The nanobody covers a mostly nonpolar surface of the ricin B lectin domain-containing protein from *Dendrothele bispora*, made of strand and loop residues with a few charged side chains at its edge. Every pose and every ranking here is calculated from modelled structures; no experiment has tested whether any of these designs binds.

Target sequence, possibly one domain of the full protein: MSTDAHVALPPGIYSVRSSESTPRGLVNPSSDGAQFYVATVNTASLNQQFLINGIGTFTAMDTASFAFATLPSVVNALVTRANTEEGWIINVQKNPNGTFTGPIMTKDTKKNYWGLNGNNVQLQDSPYNWTFVLL

Starting nanobody: DVQLVESGGGLVQAGGSLGLSCAASGTILNVYVMGWYRQAPGKQREMVATSMNDGTTQYADSAKGRFTISRDNAKNTVYLQMNSLKPEDTAVYYCNYLSISGRRRASLYWGQGTQVTVSS

Backbone model:
Amino acid sequence: MSTDAHVALPPGIYSVRSSESTPRGLVNPSSDGAQFYVATVNTASLNQQFLINGIGTFTAMDTASFAFATLPSVVNALVTRANTEEGWIINVQKNPNGTFTGPIMTKDTKKNYWGLNGNNVQLQDSPYNWTFVLL
Amino acid sequence: DVQLVESGGGLVQAGGSLGLSCAASGTILNVYVMGWYRQAPGKQREMVATSMNDGTTQYADSAKGRFTISRDNAKNTVYLQMNSLKPEDTAVYYCNYLSISGRRRASLYWGQGTQVTVSS
């Protein structure tokens, strides 16, 4: 009997996928300060590979840049490429296929979550699930 | 300027083995991830194997069971033992290091690559 308890996402290099019917992959944008977005999954692309460590920092493997939102985090704040490290709370359940699913929450307020506005990643006040595929 | 240098590439028959190594030309502090990527002609660079400083490893599906990554933290050196090589493993192999140094700064280092060619 498996437990349904949420656990912290194990550290590793992940493809991070939306919970849409055809999942899209998180992409590190090409410019500092630009907004993270989702696009067709391509796990070979370095801009879709993220080191997620034990404090929930996303480090993009193409540029060594981070996923960041200006503090204090608020609804509709953009999640952007930055050289400023930020940790995120990522509590997940392990799926039968070995992937992990859960929301990405702001550490400073514990009130806001990564979500999508069209293709673009921004904060919202309700949870949105992301799927983490260990590469 | 610190450079990563791969060695151990070459020509090998299918079913054979090669060991790759990667060393830095100078000092890199606080290396968190050491890894191997490869790029075949006309394809994107793909992850092959990574090793984190806590001993955790990841392997691409194409490498599992055939390749072994290891690292020597004292020498800041990473190795890739490749066994049961297939023509599909033909590529330029790159090492990379991710260091976290100072106040939440990450630095990513890449080598220039070493050619591995597996003939049928």

Both chains are numbered sequentially from the first residue shown, so nanobody numbers may differ from standard antibody schemes.

On the target, Pro11, Gly12, Ile13 and Leu51 form one greasy patch, and Thr59, Met61, Ala64 and Phe66 form another. Leu46 and Leu135 add nonpolar surface, while Asp32, Arg81 and Glu85 bring charge. In the starting model, the nanobody's CDR1 residues Tyr32 and Val33 pack on target Leu51. Its CDR2 residues Thr50, Met52 and Gln58 cover the first patch, and its CDR3 residues Leu98, Ala106 and Leu108 cover the second. CDR3 Arg104 forms a salt bridge with target Glu85. Framework residues Tyr37, Gln44, Met47 and Trp110 complete the contact.

Each candidate carries one substitution on the baseline, the best-ranked design so far, and replaces it only by ranking better.

### Y32K in CDR1

The substitution Y32K is predicted to be severely damaging, and the baseline stays. Tyr32 packs on target Leu51 and Asn53. With Lys32 the model finds no reliable placement, so its new contacts cannot be read. A likely reason is that a charged, flexible chain is a poor replacement for an aromatic ring against leucine.

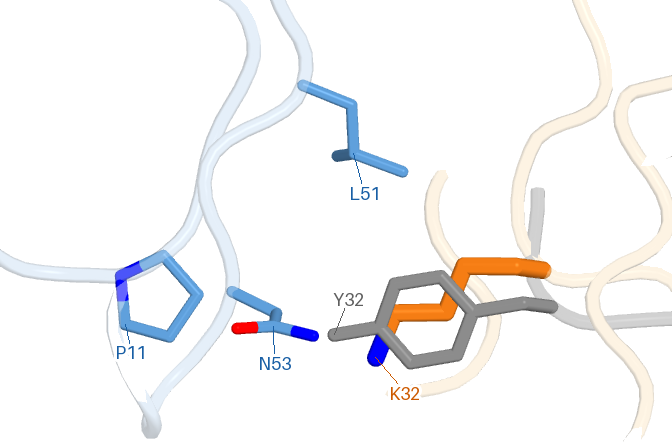
Close-up of Y32K near target Leu51 and Asn53, with the old side chain gray, the new one orange and the target's residues blue. Throughout, dashed lines are the polar contacts of just the one model drawn; the description keeps to bonds found in a majority of the models.

### R104S in CDR3

With R104S, the modelled interface improves, and this candidate becomes the baseline. Arg104 packs on target Glu85 and forms a salt bridge with it; Ser104 has only marginal contact with target Phe66. The contacts lost would suggest the opposite result, so they do not explain the gain. A visible salt bridge is no guarantee of a better predicted interface.

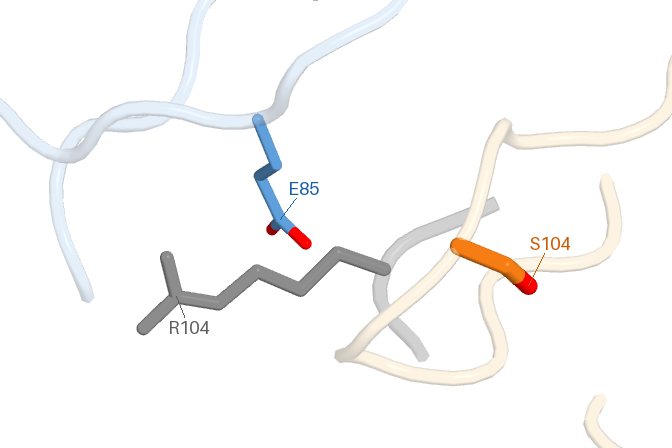
Close-up of R104S beside target Glu85.

### I100L in CDR3

I100L is predicted to be tolerated, ranking level with the baseline, which stays. Ile100 lies at the margin of target Leu51, Thr59 and Glu85, whereas Leu100 packs on target Phe66. Elsewhere, the nanobody's Gln44 loses its hydrogen bond to target Asn42. The two side chains are similar in size and greasiness, which probably accounts for the small effect.

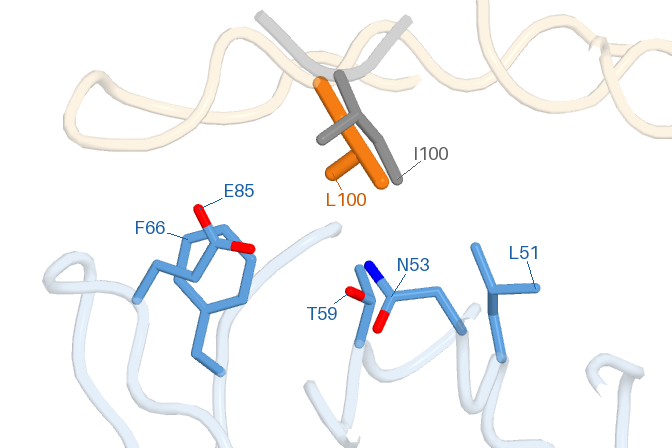
Close-up of I100L with target Leu51, Thr59, Phe66 and Glu85 among the residues drawn.

### Q58I in CDR2

Q58I is computed to be strongly unfavorable, so the baseline is kept. The side chain of Gln58 hydrogen-bonds to the backbone of target Ile13 and Leu135 while packing on Ile13 and Leu134. The Ile58 variant has no dependable pose. Isoleucine can offer nonpolar contact but no side-chain hydrogen bond, and that missing polarity is the probable problem.

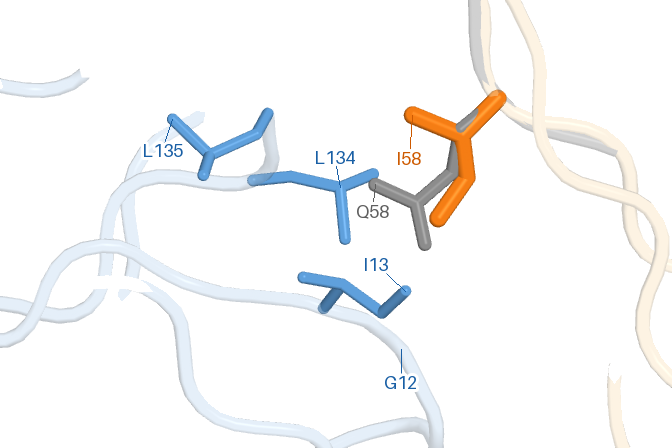
Close-up of Q58I, the variant laid onto the earlier design's pose, near target Ile13, Leu134 and Leu135.

### A106V in CDR3

A106V is expected to hurt badly, and the baseline does not change. Ala106 packs on target Ala64 and Phe66. Once valine takes its place, the model no longer commits to a binding arrangement. The added bulk may be more than this position can accommodate.

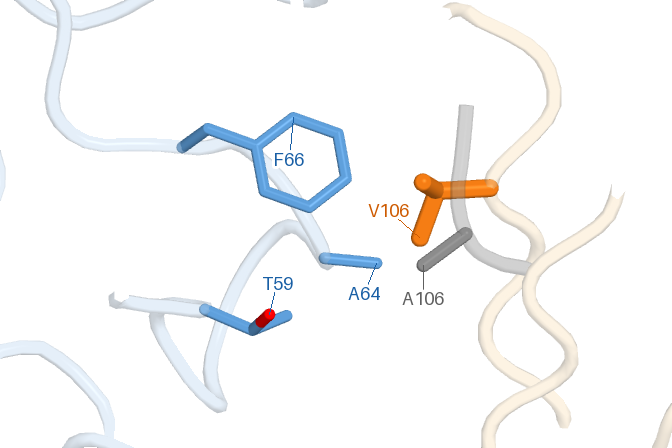
Close-up of A106V near target Thr59, Ala64 and Phe66.

### A106I in CDR3

A106I also ranks far worse than the baseline, which remains in place. The starting contacts are the same, with Ala106 against target Ala64 and Phe66, and Ile106 again leaves the pose unresolved. Isoleucine is larger still than valine, so the result is consistent with a limit on size here.

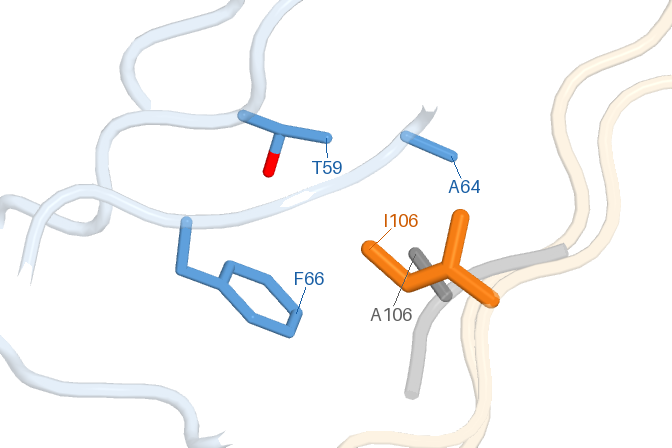
Close-up of A106I near target Thr59, Ala64 and Phe66.

### R105Q in CDR3

For R105Q, the ranking is essentially unchanged, and the baseline is retained. Arg105 packs on target Asn83; Gln105 keeps no steady contact with the target. In this version of the interface, the arginine's contact seems to contribute little to the prediction.

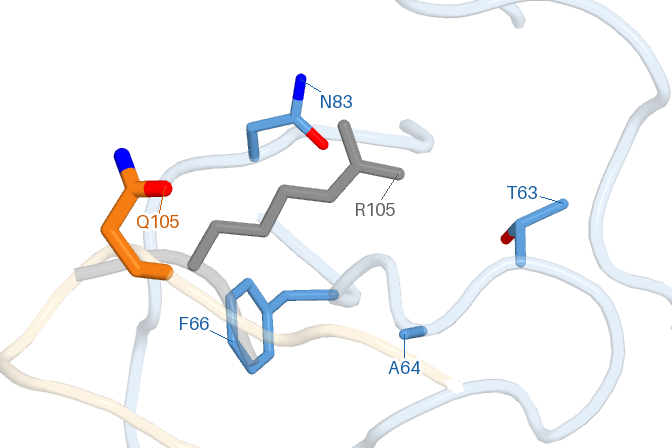
Close-up of R105Q with target Asn83, Ala64 and Phe66 among the residues drawn.

### A106G in CDR3

A106G is predicted to be advantageous and supplies the new baseline. Ala106's packing on target Ala64 and Phe66 gives way to a hydrogen bond between the backbones of Gly106 and target Ala64. The neighboring Arg105 gains a salt bridge with target Asp32 and packs on Ala64 and Ser65. Removing the methyl group may let the loop sit closer, in keeping with the poor results for larger side chains here.

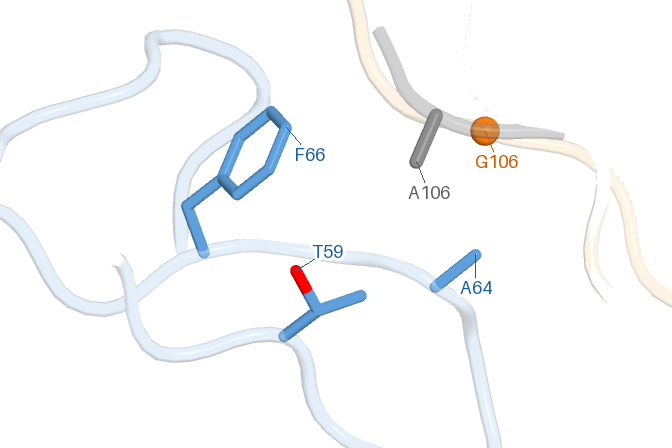
Close-up of A106G near target Thr59, Ala64 and Phe66.

### T56V in CDR2

T56V is computed to be neutral, leaving the baseline as it was. Both Thr56 and Val56 sit at the fringe of the interface, with only slight contact with target Pro11. Valine is close to threonine in size but lacks its hydroxyl, and so little contact gives that difference little to act on.

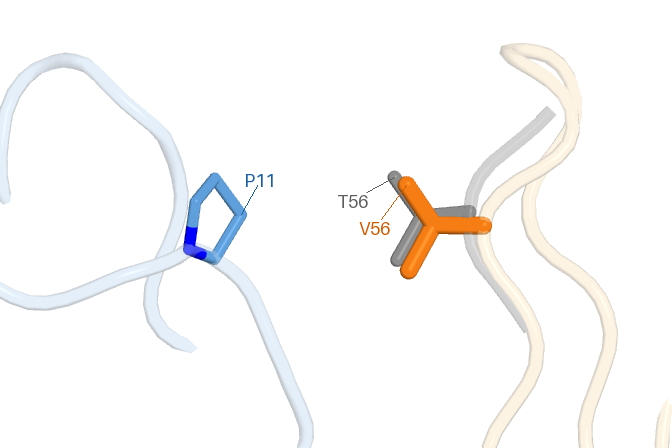
Close-up of T56V beside target Pro11.

### L98F in CDR3

The modelled interface deteriorates sharply with L98F, and the baseline stands. Leu98 packs on target Ala64; Phe98 reaches Leu51 and Thr59 as well. Yet the backbone hydrogen bond between Gly106 and target Ala64 disappears. The larger ring may gain its own contacts by disturbing the surrounding fit, a reminder that more contacts need not mean a better predicted interface.

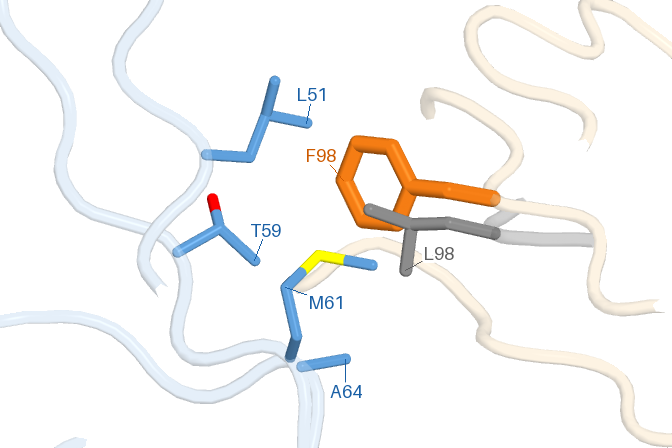
Close-up of L98F near target Leu51, Thr59, Met61 and Ala64.

### L98T in CDR3

L98T ranks worse, though not as drastically as the phenylalanine variant, and the baseline is unchanged. The packing of Leu98 on target Ala64 is replaced by a glancing contact between Thr98 and target Met61. The nanobody's Leu108 also stops packing on Met61. Threonine is smaller and more polar than leucine, which probably leaves this nonpolar area less well covered.

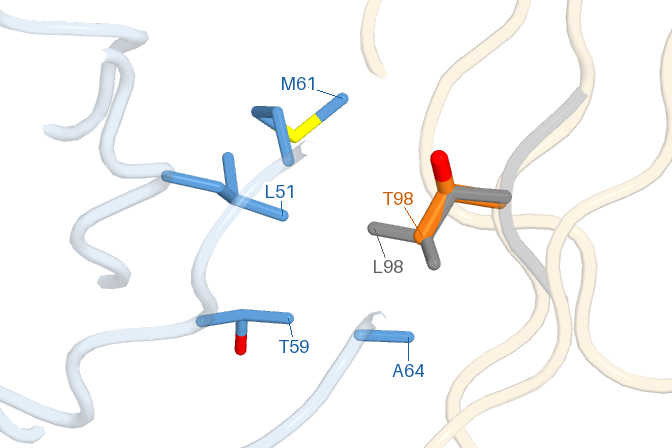
Close-up of L98T near target Leu51, Thr59, Met61 and Ala64.

### G106F in CDR3

G106F is predicted to be highly damaging, so the baseline carries on. Gly106 contributes a backbone hydrogen bond to target Ala64, whereas the Phe106 variant yields no trustworthy pose. Like valine and isoleucine before it, phenylalanine is probably too bulky for this tight spot.

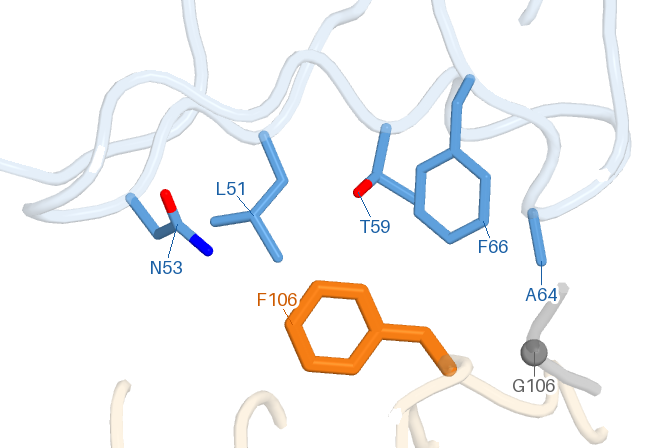
Close-up of G106F with target Leu51, Thr59, Ala64 and Phe66 among the residues drawn.

### L108R in CDR3

L108R is expected to hurt severely, and the baseline is kept. Leu108 packs on target Met61, Asp62, Thr63 and Ala64. Arg108 still packs on Met61 and Asp62, and its side chain hydrogen-bonds to the backbone of Met61, but contact with Thr63 and Ala64 is lost. The new hydrogen bond apparently does not make up for placing a charged side chain where a nonpolar one had packed.

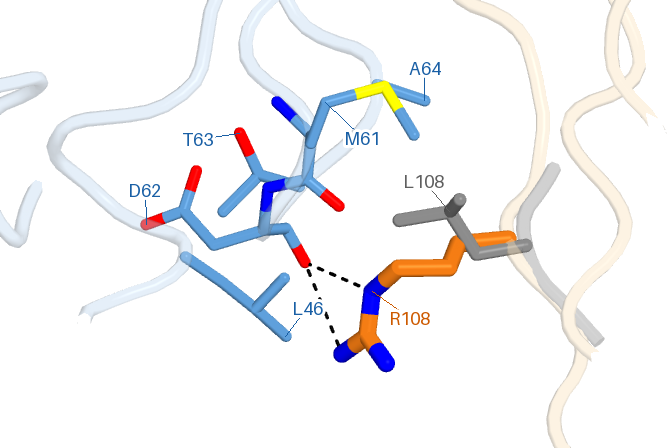
Close-up of L108R near target Met61, Asp62, Thr63 and Ala64.

### M52L in CDR2

M52L is computed to be favorable, and the design carrying it is the new baseline. Met52 packs on target Gly12 and Leu51, while Leu52 packs on Pro11 and Leu51. Both side chains are nonpolar, so the character of the contact is preserved. Leucine's more compact shape may suit the patch better, although the contacts alone do not settle why it ranks higher.

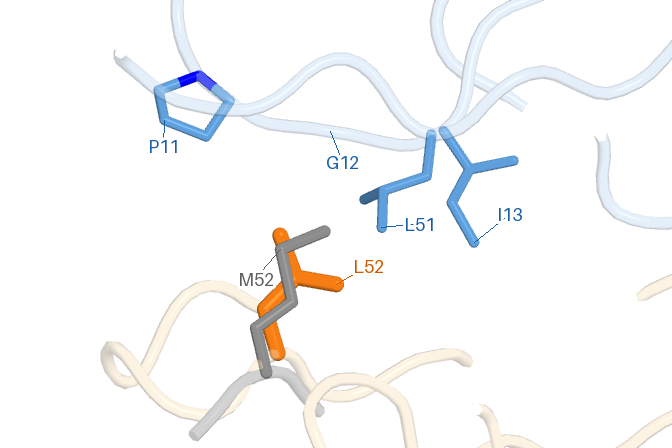
Close-up of M52L near target Pro11, Gly12, Ile13 and Leu51.

### S104R in CDR3

S104R makes no meaningful difference to the ranking, and the baseline holds. Ser104 and Arg104 each have only slight contact with target Phe66 and Asn83. The restored arginine does not recover its salt bridge with target Glu85, and Gly106 loses its backbone hydrogen bond to Ala64. The earlier advantage of serine over arginine therefore seems to depend on the rest of the design.

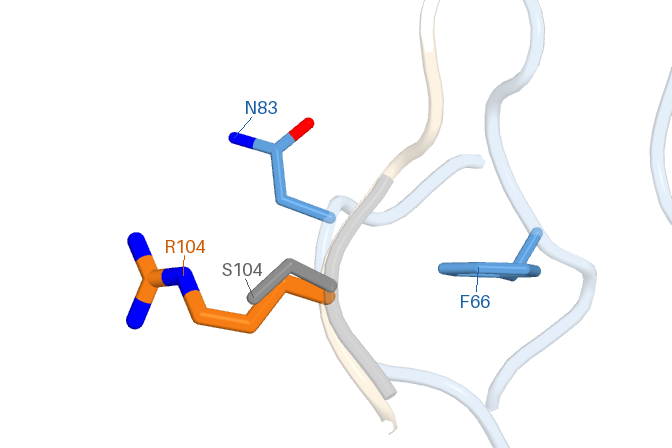
Close-up of S104R near target Phe66 and Asn83.

### L108I in CDR3

L108I is predicted to be tolerated, with no change of baseline. Leu108 and Ile108 pack on the same target residues: Met61, Asp62, Thr63 and Ala64. Nearby, Leu98 shifts its packing from Ala64 to Met61, and the Gly106 backbone hydrogen bond is lost. The two side chains are equally nonpolar and alike in size, which fits the even result.

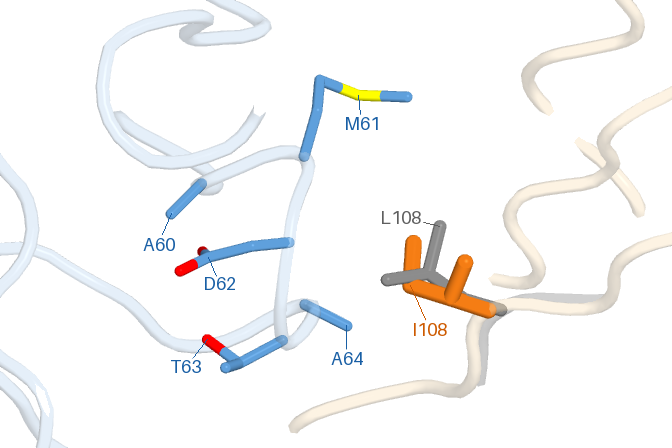
Close-up of L108I near target Met61, Asp62, Thr63 and Ala64.

### Y32L in CDR1

Y32L is computed to be unfavorable, though less so than lysine at this position, and the baseline remains. Tyr32 and Leu32 both pack on target Leu51. The Gly106 backbone hydrogen bond to Ala64 also vanishes, but it did so in S104R and L108I without a clear penalty. The missing aromatic ring is thus the likelier cause.

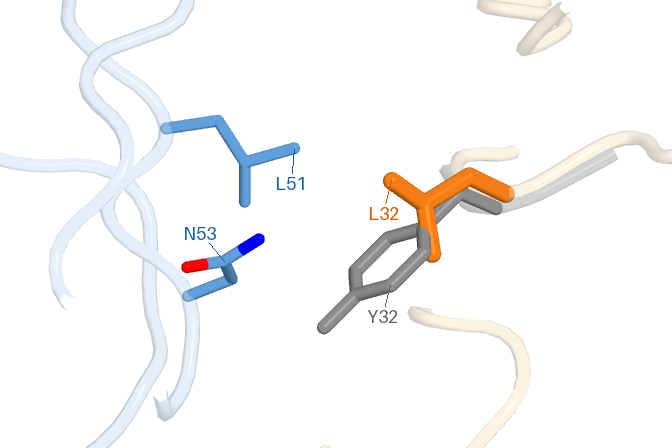
Close-up of Y32L near target Leu51 and Asn53.

### R103G in CDR3

R103G leaves the predicted interface about as good as before, and the baseline is not replaced. Arg103 packs on target Glu85 and forms a salt bridge with it. Gly103 instead makes a hydrogen bond to Glu85 through its own backbone, while the one from Gly106 to Ala64 is lost. That remaining polar link to Glu85 may soften the loss of charge pairing.

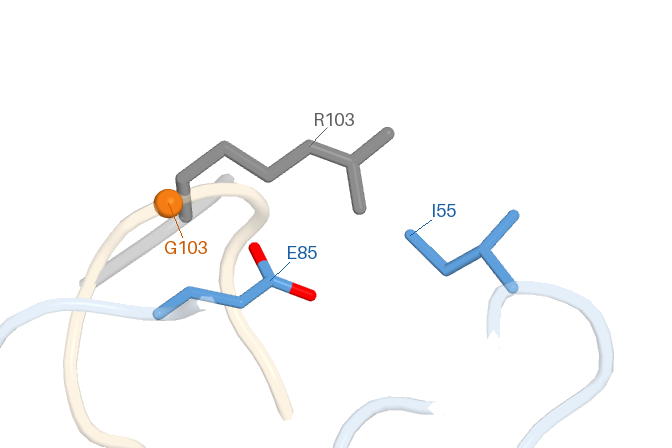
Close-up of R103G beside target Glu85.

### The final design

The best design carries R104S, A106G and M52L, and is predicted to be far better than the starting nanobody.

Final nanobody: DVQLVESGGGLVQAGGSLGLSCAASGTILNVYVMGWYRQAPGKQREMVATSLNDGTTQYADSAKGRFTISRDNAKNTVYLQMNSLKPEDTAVYYCNYLSISGRSRGSLYWGQGTQVTVSS

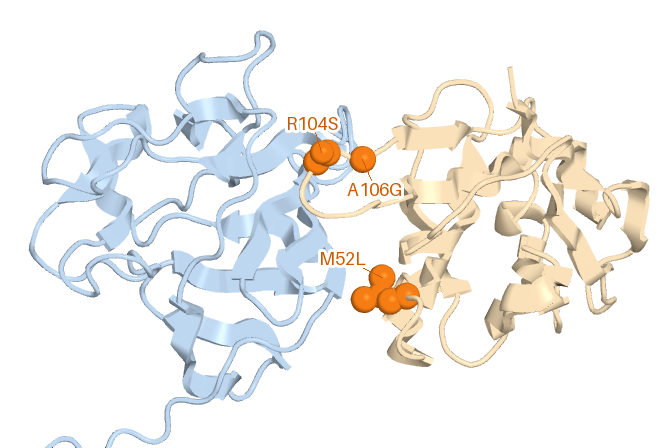
The whole final complex, with the target pale blue, the binder pale orange and the side chains that differ from the start shown as orange spheres.

### What this target wants from a binder

The predictions favor nonpolar contact across both greasy patches, with side chains of the right size. Facing target Leu51, position 32 favors aromatic tyrosine over leucine, and lysine fares worst. Position 52 favors leucine over methionine, both nonpolar.

Around target Met61 and Ala64, position 98 favors leucine: phenylalanine and threonine both rank lower. Position 108 accepts leucine or isoleucine but not arginine. Position 106 favors glycine, then alanine; every larger side chain tried there is predicted to be damaging.

Polarity matters at position 58, where glutamine can reach the target's backbone and isoleucine cannot. Charge at the edge looks more optional. Losing arginine at position 103 costs little, and the value of serine at 104 varies with its surroundings. Glutamine at 105 was tolerated, but only before A106G gave Arg105 its salt bridge with target Asp32, so its present importance is unknown.

For this surface, the predictions advise against bulk at position 106, against charge at positions 32 and 108, and against judging a substitution by its number of contacts alone.